Student: What is the target, and where does the binder sit?

Tutor: It is a glycosyl hydrolase family 18 protein from Bacillus haynesii. A 67-residue minibinder pairs with its exposed strands and lays a helix alongside them. All structures and binding outcomes here are computed, not measured.

Student: The target sequence is: MNWIKSSLAYAVKTIKADKVIMGVPSYGNDWDLTSRKNSKLRQWNDIQALKKKVKAKPVYDKRSGSMRFSYTDQHQHRHVVWYEDEKTIAAKSRLAMRYKIAGVSVYSMGHESAAFWQAVRKGIK

The starting binder is: SILAAIRRVIASNGADEADVPIDTSRATPDAQYHVFLDRRGRVRGIIASSDPRSTFRVRDGEEYVVN

A model of the two together, with the target as the first chain:
Amino acid sequence: MNWIKSSLAYAVKTIKADKVIMGVPSYGNDWDLTSRKNSKLRQWNDIQALKKKVKAKPVYDKRSGSMRFSYTDQHQHRHVVWYEDEKTIAAKSRLAMRYKIAGVSVYSMGHESAAFWQAVRKGIK
Amino acid sequence: SILAAIRRVIASNGADEADVPIDTSRATPDAQYHVFLDRRGRVRGIIASSDPRSTFRVRDGEEYVVN
């Protein structure tokens, strides 16, 4: 969360707070550590399915305020997935409200569940 | 469809489609969409963009910077 707090503090210092919108991702990044190629974007619903498929053991990262898990794919490549869950989305949306900015922008829509939207709104309250 | 997804997001957030600016002018087959929610949790705008950081206008003409 420290990274996000620093970015928000700088933004509201240099731009009127009512002109600032905080980006909140509905997606995650899947990194292939073996091939070391560019990350693959995974949408919210895809991540939920992947966690179940690989029996993921998710870990919370305090620095980023985000979740991660690891898995090995069918080609024996090791992966790490960085993503948001309901708790981290609510916490980030709540943080945006503390800085009294105009709101949040979700990128991107179309592949998320109702649980995601409930988490965003819970943080805004 | 994209229209169905937009309607679901608007409805799930308690907004009226008539009150939500929707900008599909940049829509491509791989376009992604920002959804702006204000401090009260109301959907204020939806815009097609390939960039997670975008500027867009809401109904009252205000421009915002996505961080």

What does the binder replacement Tyr33Leu do?

Tutor: Predicted affinity is much higher, and this mutant becomes the working design. In strand 2, tyrosine rests against target Met109 and shares a backbone hydrogen bond with it. Leucine makes both contacts with target Ser108 instead, while binder Arg8 gains bonds to target Gly110 and His111. The smaller side chain may let the strand settle more comfortably.

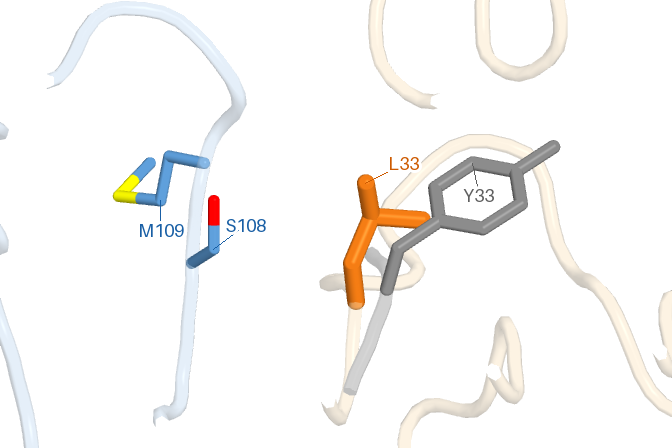
Tyr33Leu, with the old side chain gray, the new one orange, and target Ser108 and Met109 blue. In every panel, a dashed line is a polar contact in that particular model; some don't hold up in repeat predictions, and the text doesn't count them.

Student: What about Ser12Leu, in the helix?

Tutor: Predicted affinity is about the same, so it is set aside. Serine grazes target Glu112 and Trp117, whereas leucine lies against Ala114 and Trp117. Losses elsewhere, including binder Arg8's bond to target His111, may offset that nonpolar contact.

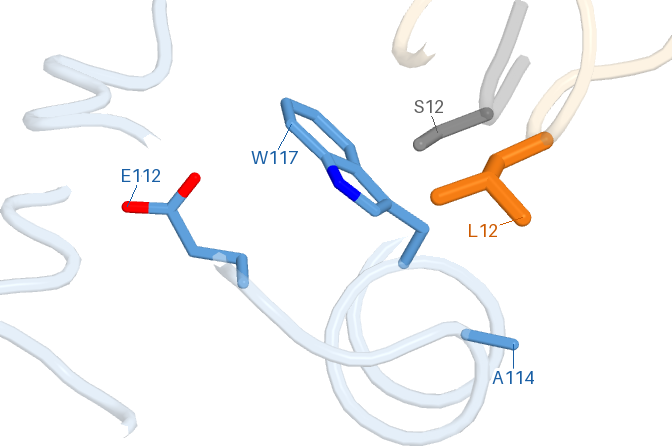
Ser12Leu beside target Glu112, Ala114 and Trp117.

Student: And Glu63Tyr, in strand 5?

Tutor: This gives higher predicted affinity and joins the working design. Glutamate hardly reaches target Lys19, but tyrosine contacts Lys19, Ile21 and Ala102, and binder Tyr64 gains backbone bonds to target Lys19 and Ile21. A ring probably suits this largely nonpolar patch better than a charge does.

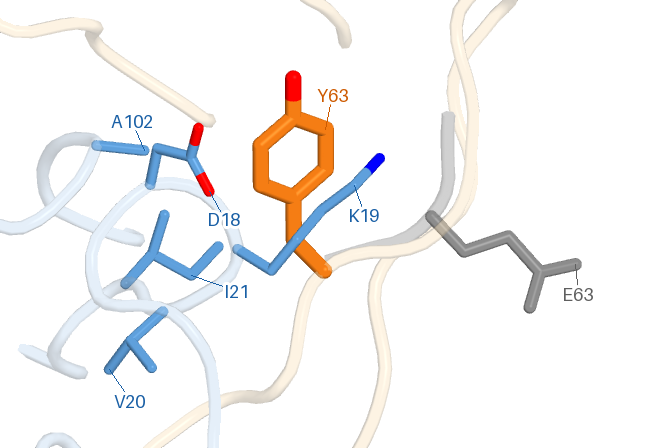
Glu63Tyr near target Lys19, Ile21 and Ala102, with the old binder overlaid on the new pose.

Student: How do Val9His and Phe36His fare together?

Tutor: Predicted affinity is much lower. Helix position 9 leaves target Trp117 for Met109, Gly110 and Glu112. In strand 2, position 36 keeps target Ile21 but loses Ala102. Polar histidine may serve these nonpolar contacts poorly, though either replacement could be responsible.

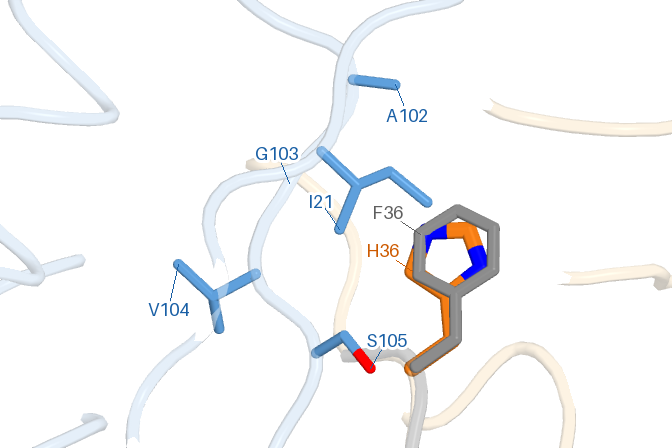
Phe36His with target Ile21 and Ala102 through Ser105.

Student: What about Asn13Glu with Val35Tyr?

Tutor: The pair has much lower predicted affinity. Helix position 13 trades its hydrogen bond with target Arg121 for a salt bridge and loses contact with Trp117. In strand 2, Tyr35 keeps the backbone bond to target Val106 and adds contact with Ser108. The ring may crowd the interface, but the two effects cannot be separated.

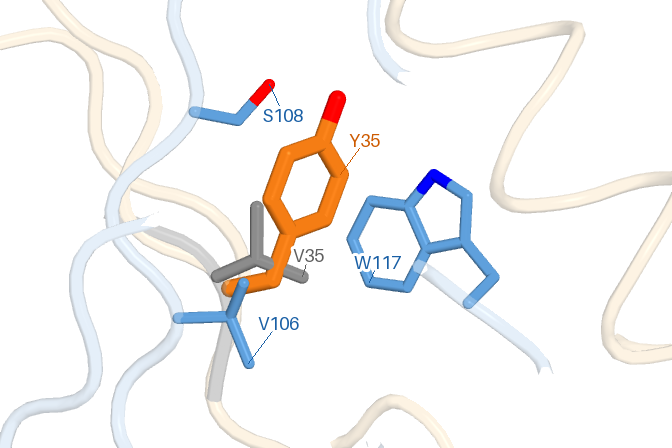
Val35Tyr among target Val106, Ser108 and Trp117.

Student: And Ser12Leu with Pro21Asp?

Tutor: Predicted affinity is higher, and both enter the working design. Serine already touches target Trp117 here; leucine adds Ala114 and a backbone bond to Arg121. Position 21, in strand 1, has no lasting target contact before or after. Ser12Leu alone is neutral in the design lacking Tyr63, so the gain could come from Asp21, the changed background or the combination.

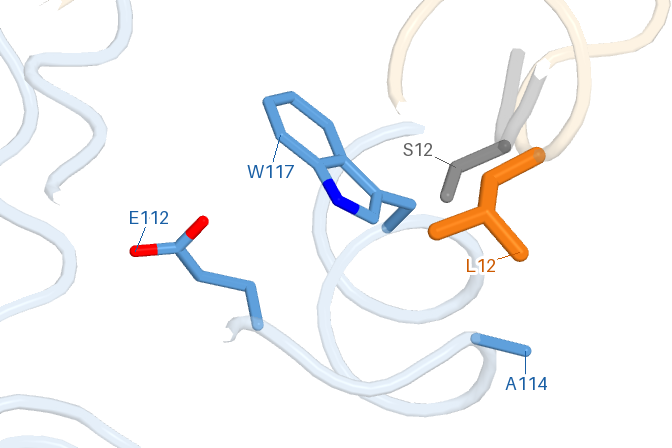
Ser12Leu with target Glu112, Ala114 and Trp117.

Student: What happens with Phe36Ile and Arg40Asn?

Tutor: They leave predicted affinity much lower. Position 36 shifts from target Ile21 to Ser105, while loop position 40 only brushes target Ile124 and Lys125 either way. Losing the ring against Ile21 is a plausible cause, though it is not isolated.

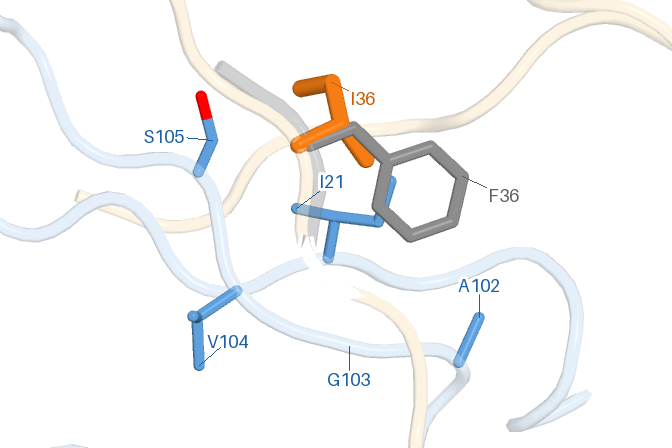
Phe36Ile near target Ile21 and Ala102 through Ser105.

Student: And Leu33Phe?

Tutor: Predicted affinity is lower. Phenylalanine keeps the backbone bond to target Ser108 and adds packing there, but binder Leu37 loses target Trp117 and binder Val65 loses target Ile21. Since tyrosine also trails leucine, an aromatic ring here may disturb the fit elsewhere.

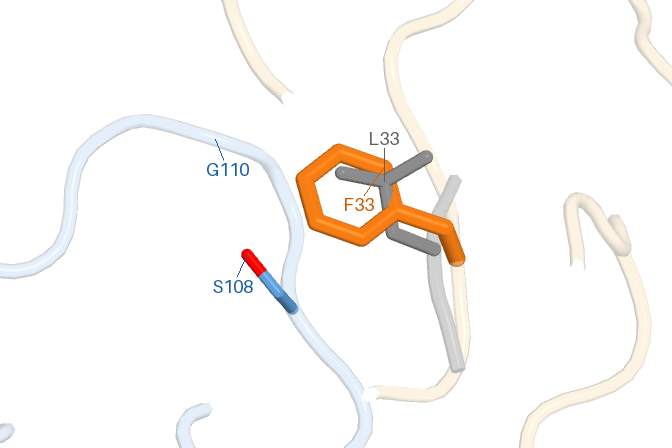
Leu33Phe beside target Ser108 and Gly110.

Student: What if Phe36Ile accompanies Arg39Leu?

Tutor: Much lower predicted affinity results. Ile36 scarcely reaches target Ile21. In the loop, Leu39 touches more of the target, including Met97 and Ile124, but lacks arginine's backbone bond to target Ala102. Both mutants containing Ile36 fare badly, which casts suspicion on it without clearing its partners.

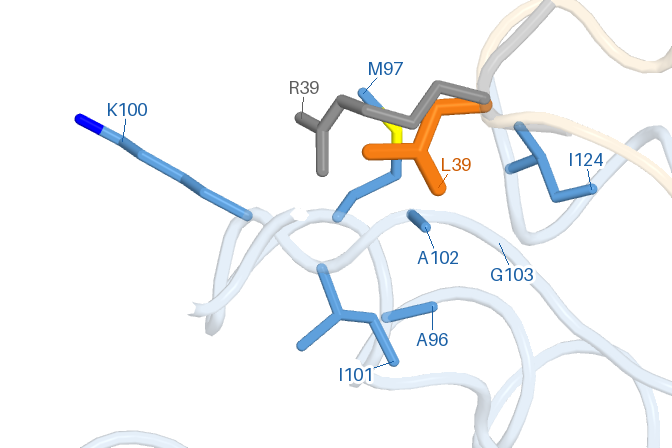
Arg39Leu amid target residues including Met97, Ala102 and Ile124.

Student: How about Arg8Asn, in the helix?

Tutor: Predicted affinity hardly moves, and Arg8 stays. Arginine bonds to the backbone of target Glu112, while the shorter asparagine merely skims Gly110. That bond seems dispensable, or a new one from binder Asn67 to target Tyr107 compensates.

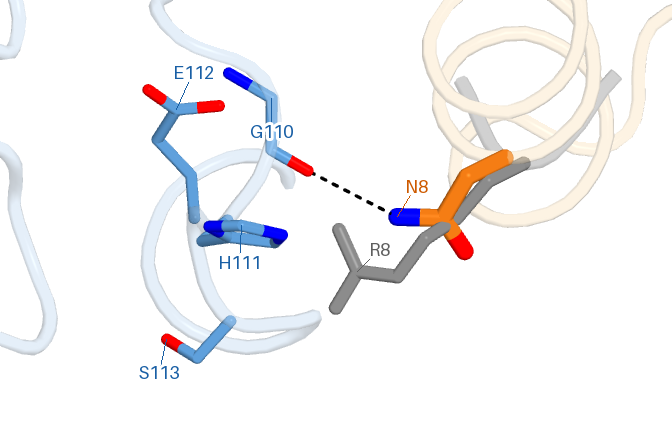
Arg8Asn beside target Gly110 through Ser113.

Student: And Leu37Val, in strand 2?

Tutor: Predicted affinity is similar, so the working design keeps leucine. The backbone bond to target Val104 survives, while packing moves from Val104, Trp117 and Arg121 to Val120 and Ile124. One set of largely nonpolar contacts apparently substitutes for another.

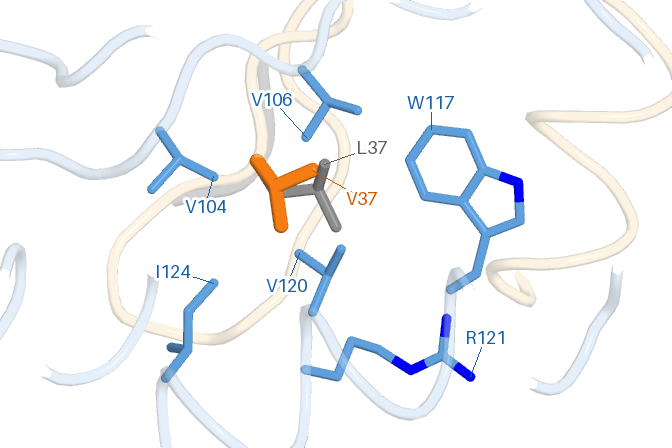
Leu37Val with target residues including Val104, Trp117, Val120 and Ile124.

Student: What do Val35Glu and Phe36Tyr do?

Tutor: Together they lower predicted affinity. Glu35 retains target Val106 and Trp117 and adds a hydrogen bond to Ser108, while Tyr36 still meets target Ile21. Partly burying a charge or a hydroxyl may cost more than the new bond returns.

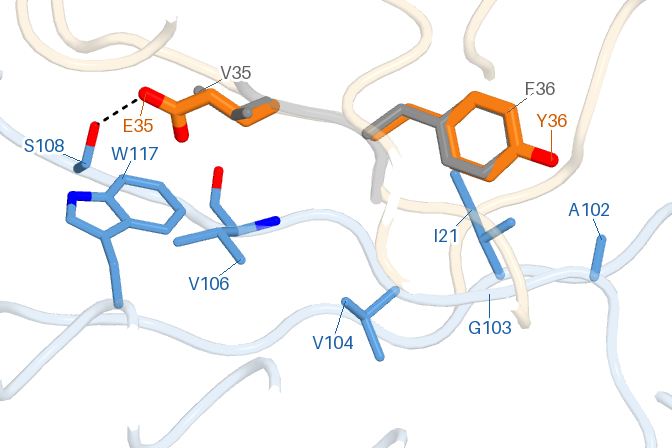
Val35Glu and Phe36Tyr near target Ile21, Val106, Ser108 and Trp117.

Student: And Leu12Arg with Gln32Leu?

Tutor: Predicted affinity is essentially unchanged, and neither is kept. Arg12 loses target Ala114 but holds Trp117 and bonds to the Glu112 backbone, which binder Arg8 releases. Loop position 32 keeps target Met109 and swaps Tyr107 for Tyr27. These exchanges may balance out.

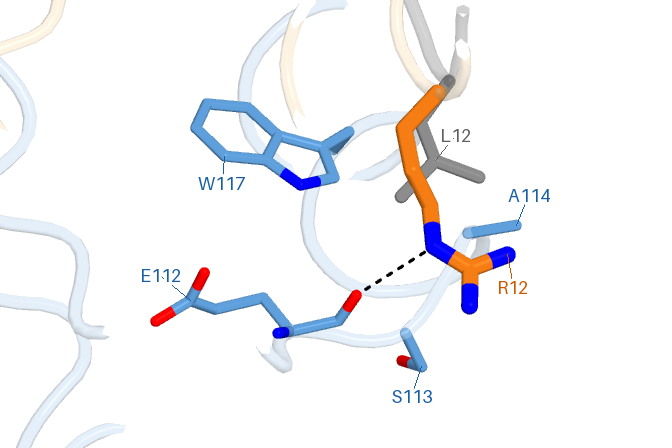
Leu12Arg beside target Glu112, Ser113, Ala114 and Trp117.

Student: What about Val35Phe with Leu37Val?

Tutor: This mutant's predicted affinity is lower. Both backbone bonds persist, and Phe35 adds target Ser108, but binder positions 12 and 37 lose target Trp117. Because Leu37Val alone is neutral, the phenylalanine is implicated, perhaps because its bulk displaces its neighbours.

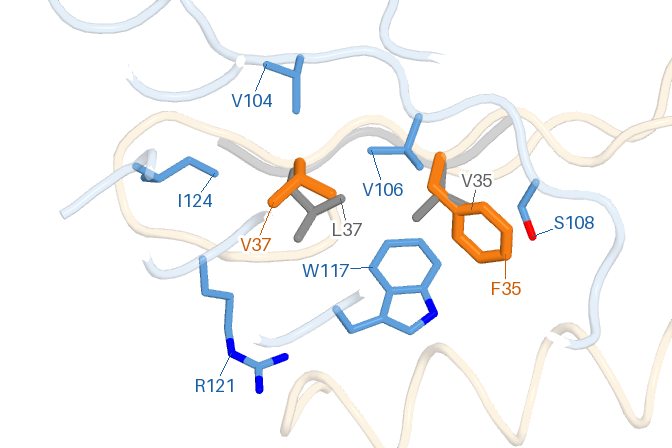
Val35Phe and Leu37Val near target Val104, Ser108, Trp117 and Ile124.

Student: How does Tyr64His fare, in strand 5?

Tutor: Predicted affinity holds about level. Like tyrosine, histidine touches target Ile15 and makes backbone bonds with Lys19 and Ile21.

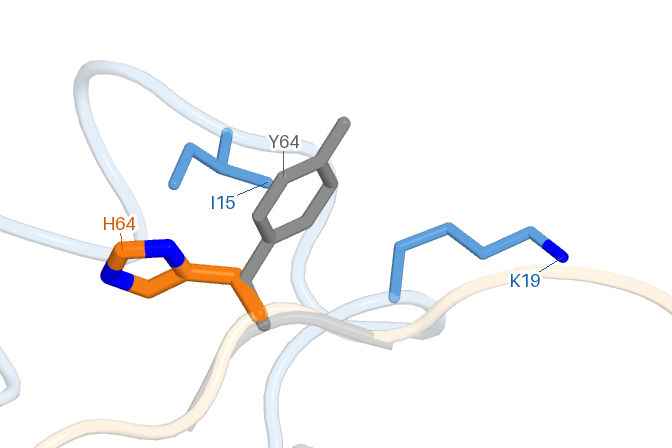
Tyr64His beside target Ile15 and Lys19.

Student: And Tyr64Val?

Tutor: There is no clear change in predicted affinity, so Tyr64 remains. Valine preserves those same contacts without a ring, suggesting that the backbone does most of the work here.

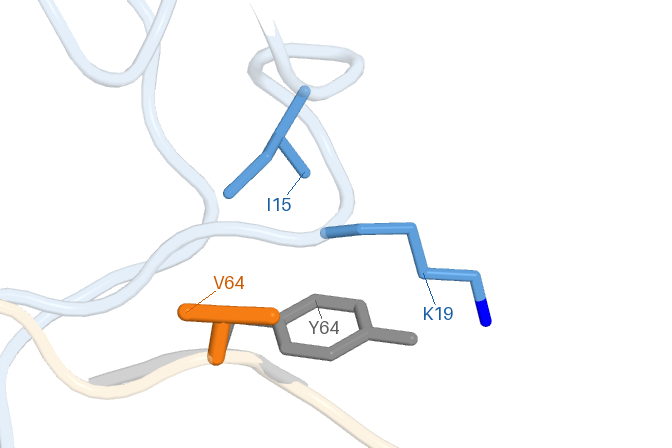
Tyr64Val beside target Ile15 and Lys19.

Student: What does Asp38His do, in strand 2?

Tutor: It makes predicted affinity much lower. Aspartate only grazes target Ala102, Gly103 and Ile124, and histidine only Met97. Binder Arg39 loses contact with target Ile101, but the contacts do not explain so large a drop.

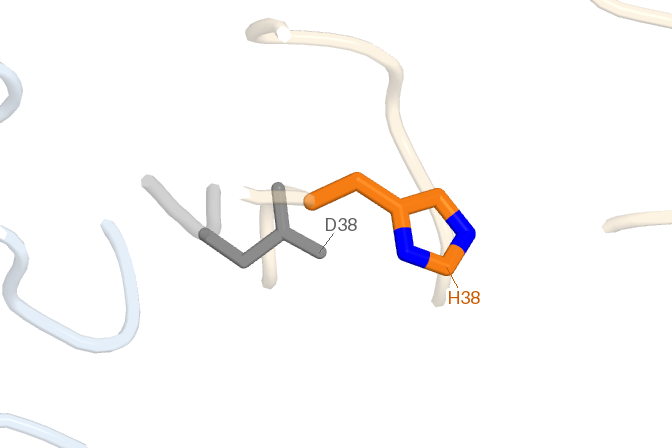
Asp38His, with the old binder overlaid on the new pose and no target residue close enough to draw.

Student: Which design comes out best overall?

Tutor: The one carrying Tyr33Leu, Glu63Tyr, Ser12Leu and Pro21Asp. Its predicted affinity is much higher than the starting binder's, and its interface is modelled with confidence.

Its sequence is: SILAAIRRVIALNGADEADVDIDTSRATPDAQLHVFLDRRGRVRGIIASSDPRSTFRVRDGEYYVVN

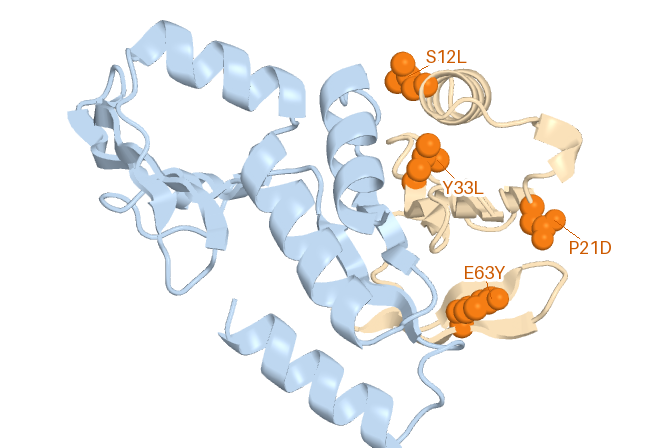
The final complex, with the target pale blue, the binder pale orange, and side chains that differ from the start as orange spheres.

Student: So what does this target want from a binder?

Tutor: The predictions favor backbone pairing along two stretches: binder positions 33, 35, 37 and 39 with target Ser108, Val106, Val104 and Ala102, and binder positions 64 and 66 with target Lys19, Ile21 and Gly23. Around that pairing, they favor covering target Ile21 with the aromatic binder residues Phe36 and Tyr63, and target Trp117 with the aliphatic binder residues Val9, Leu12, Val35 and Leu37. Binder positions 8, 12, 32, 37 and 64 tolerate the alternatives tried.

On the binder, the predictions also favor leucine over an aromatic ring at 33, and keeping Asp38. They argue against bulk or charge at 35, histidine at 9 and replacing Phe36, though those warnings rest on paired replacements. An added contact alone is no assurance of higher predicted affinity.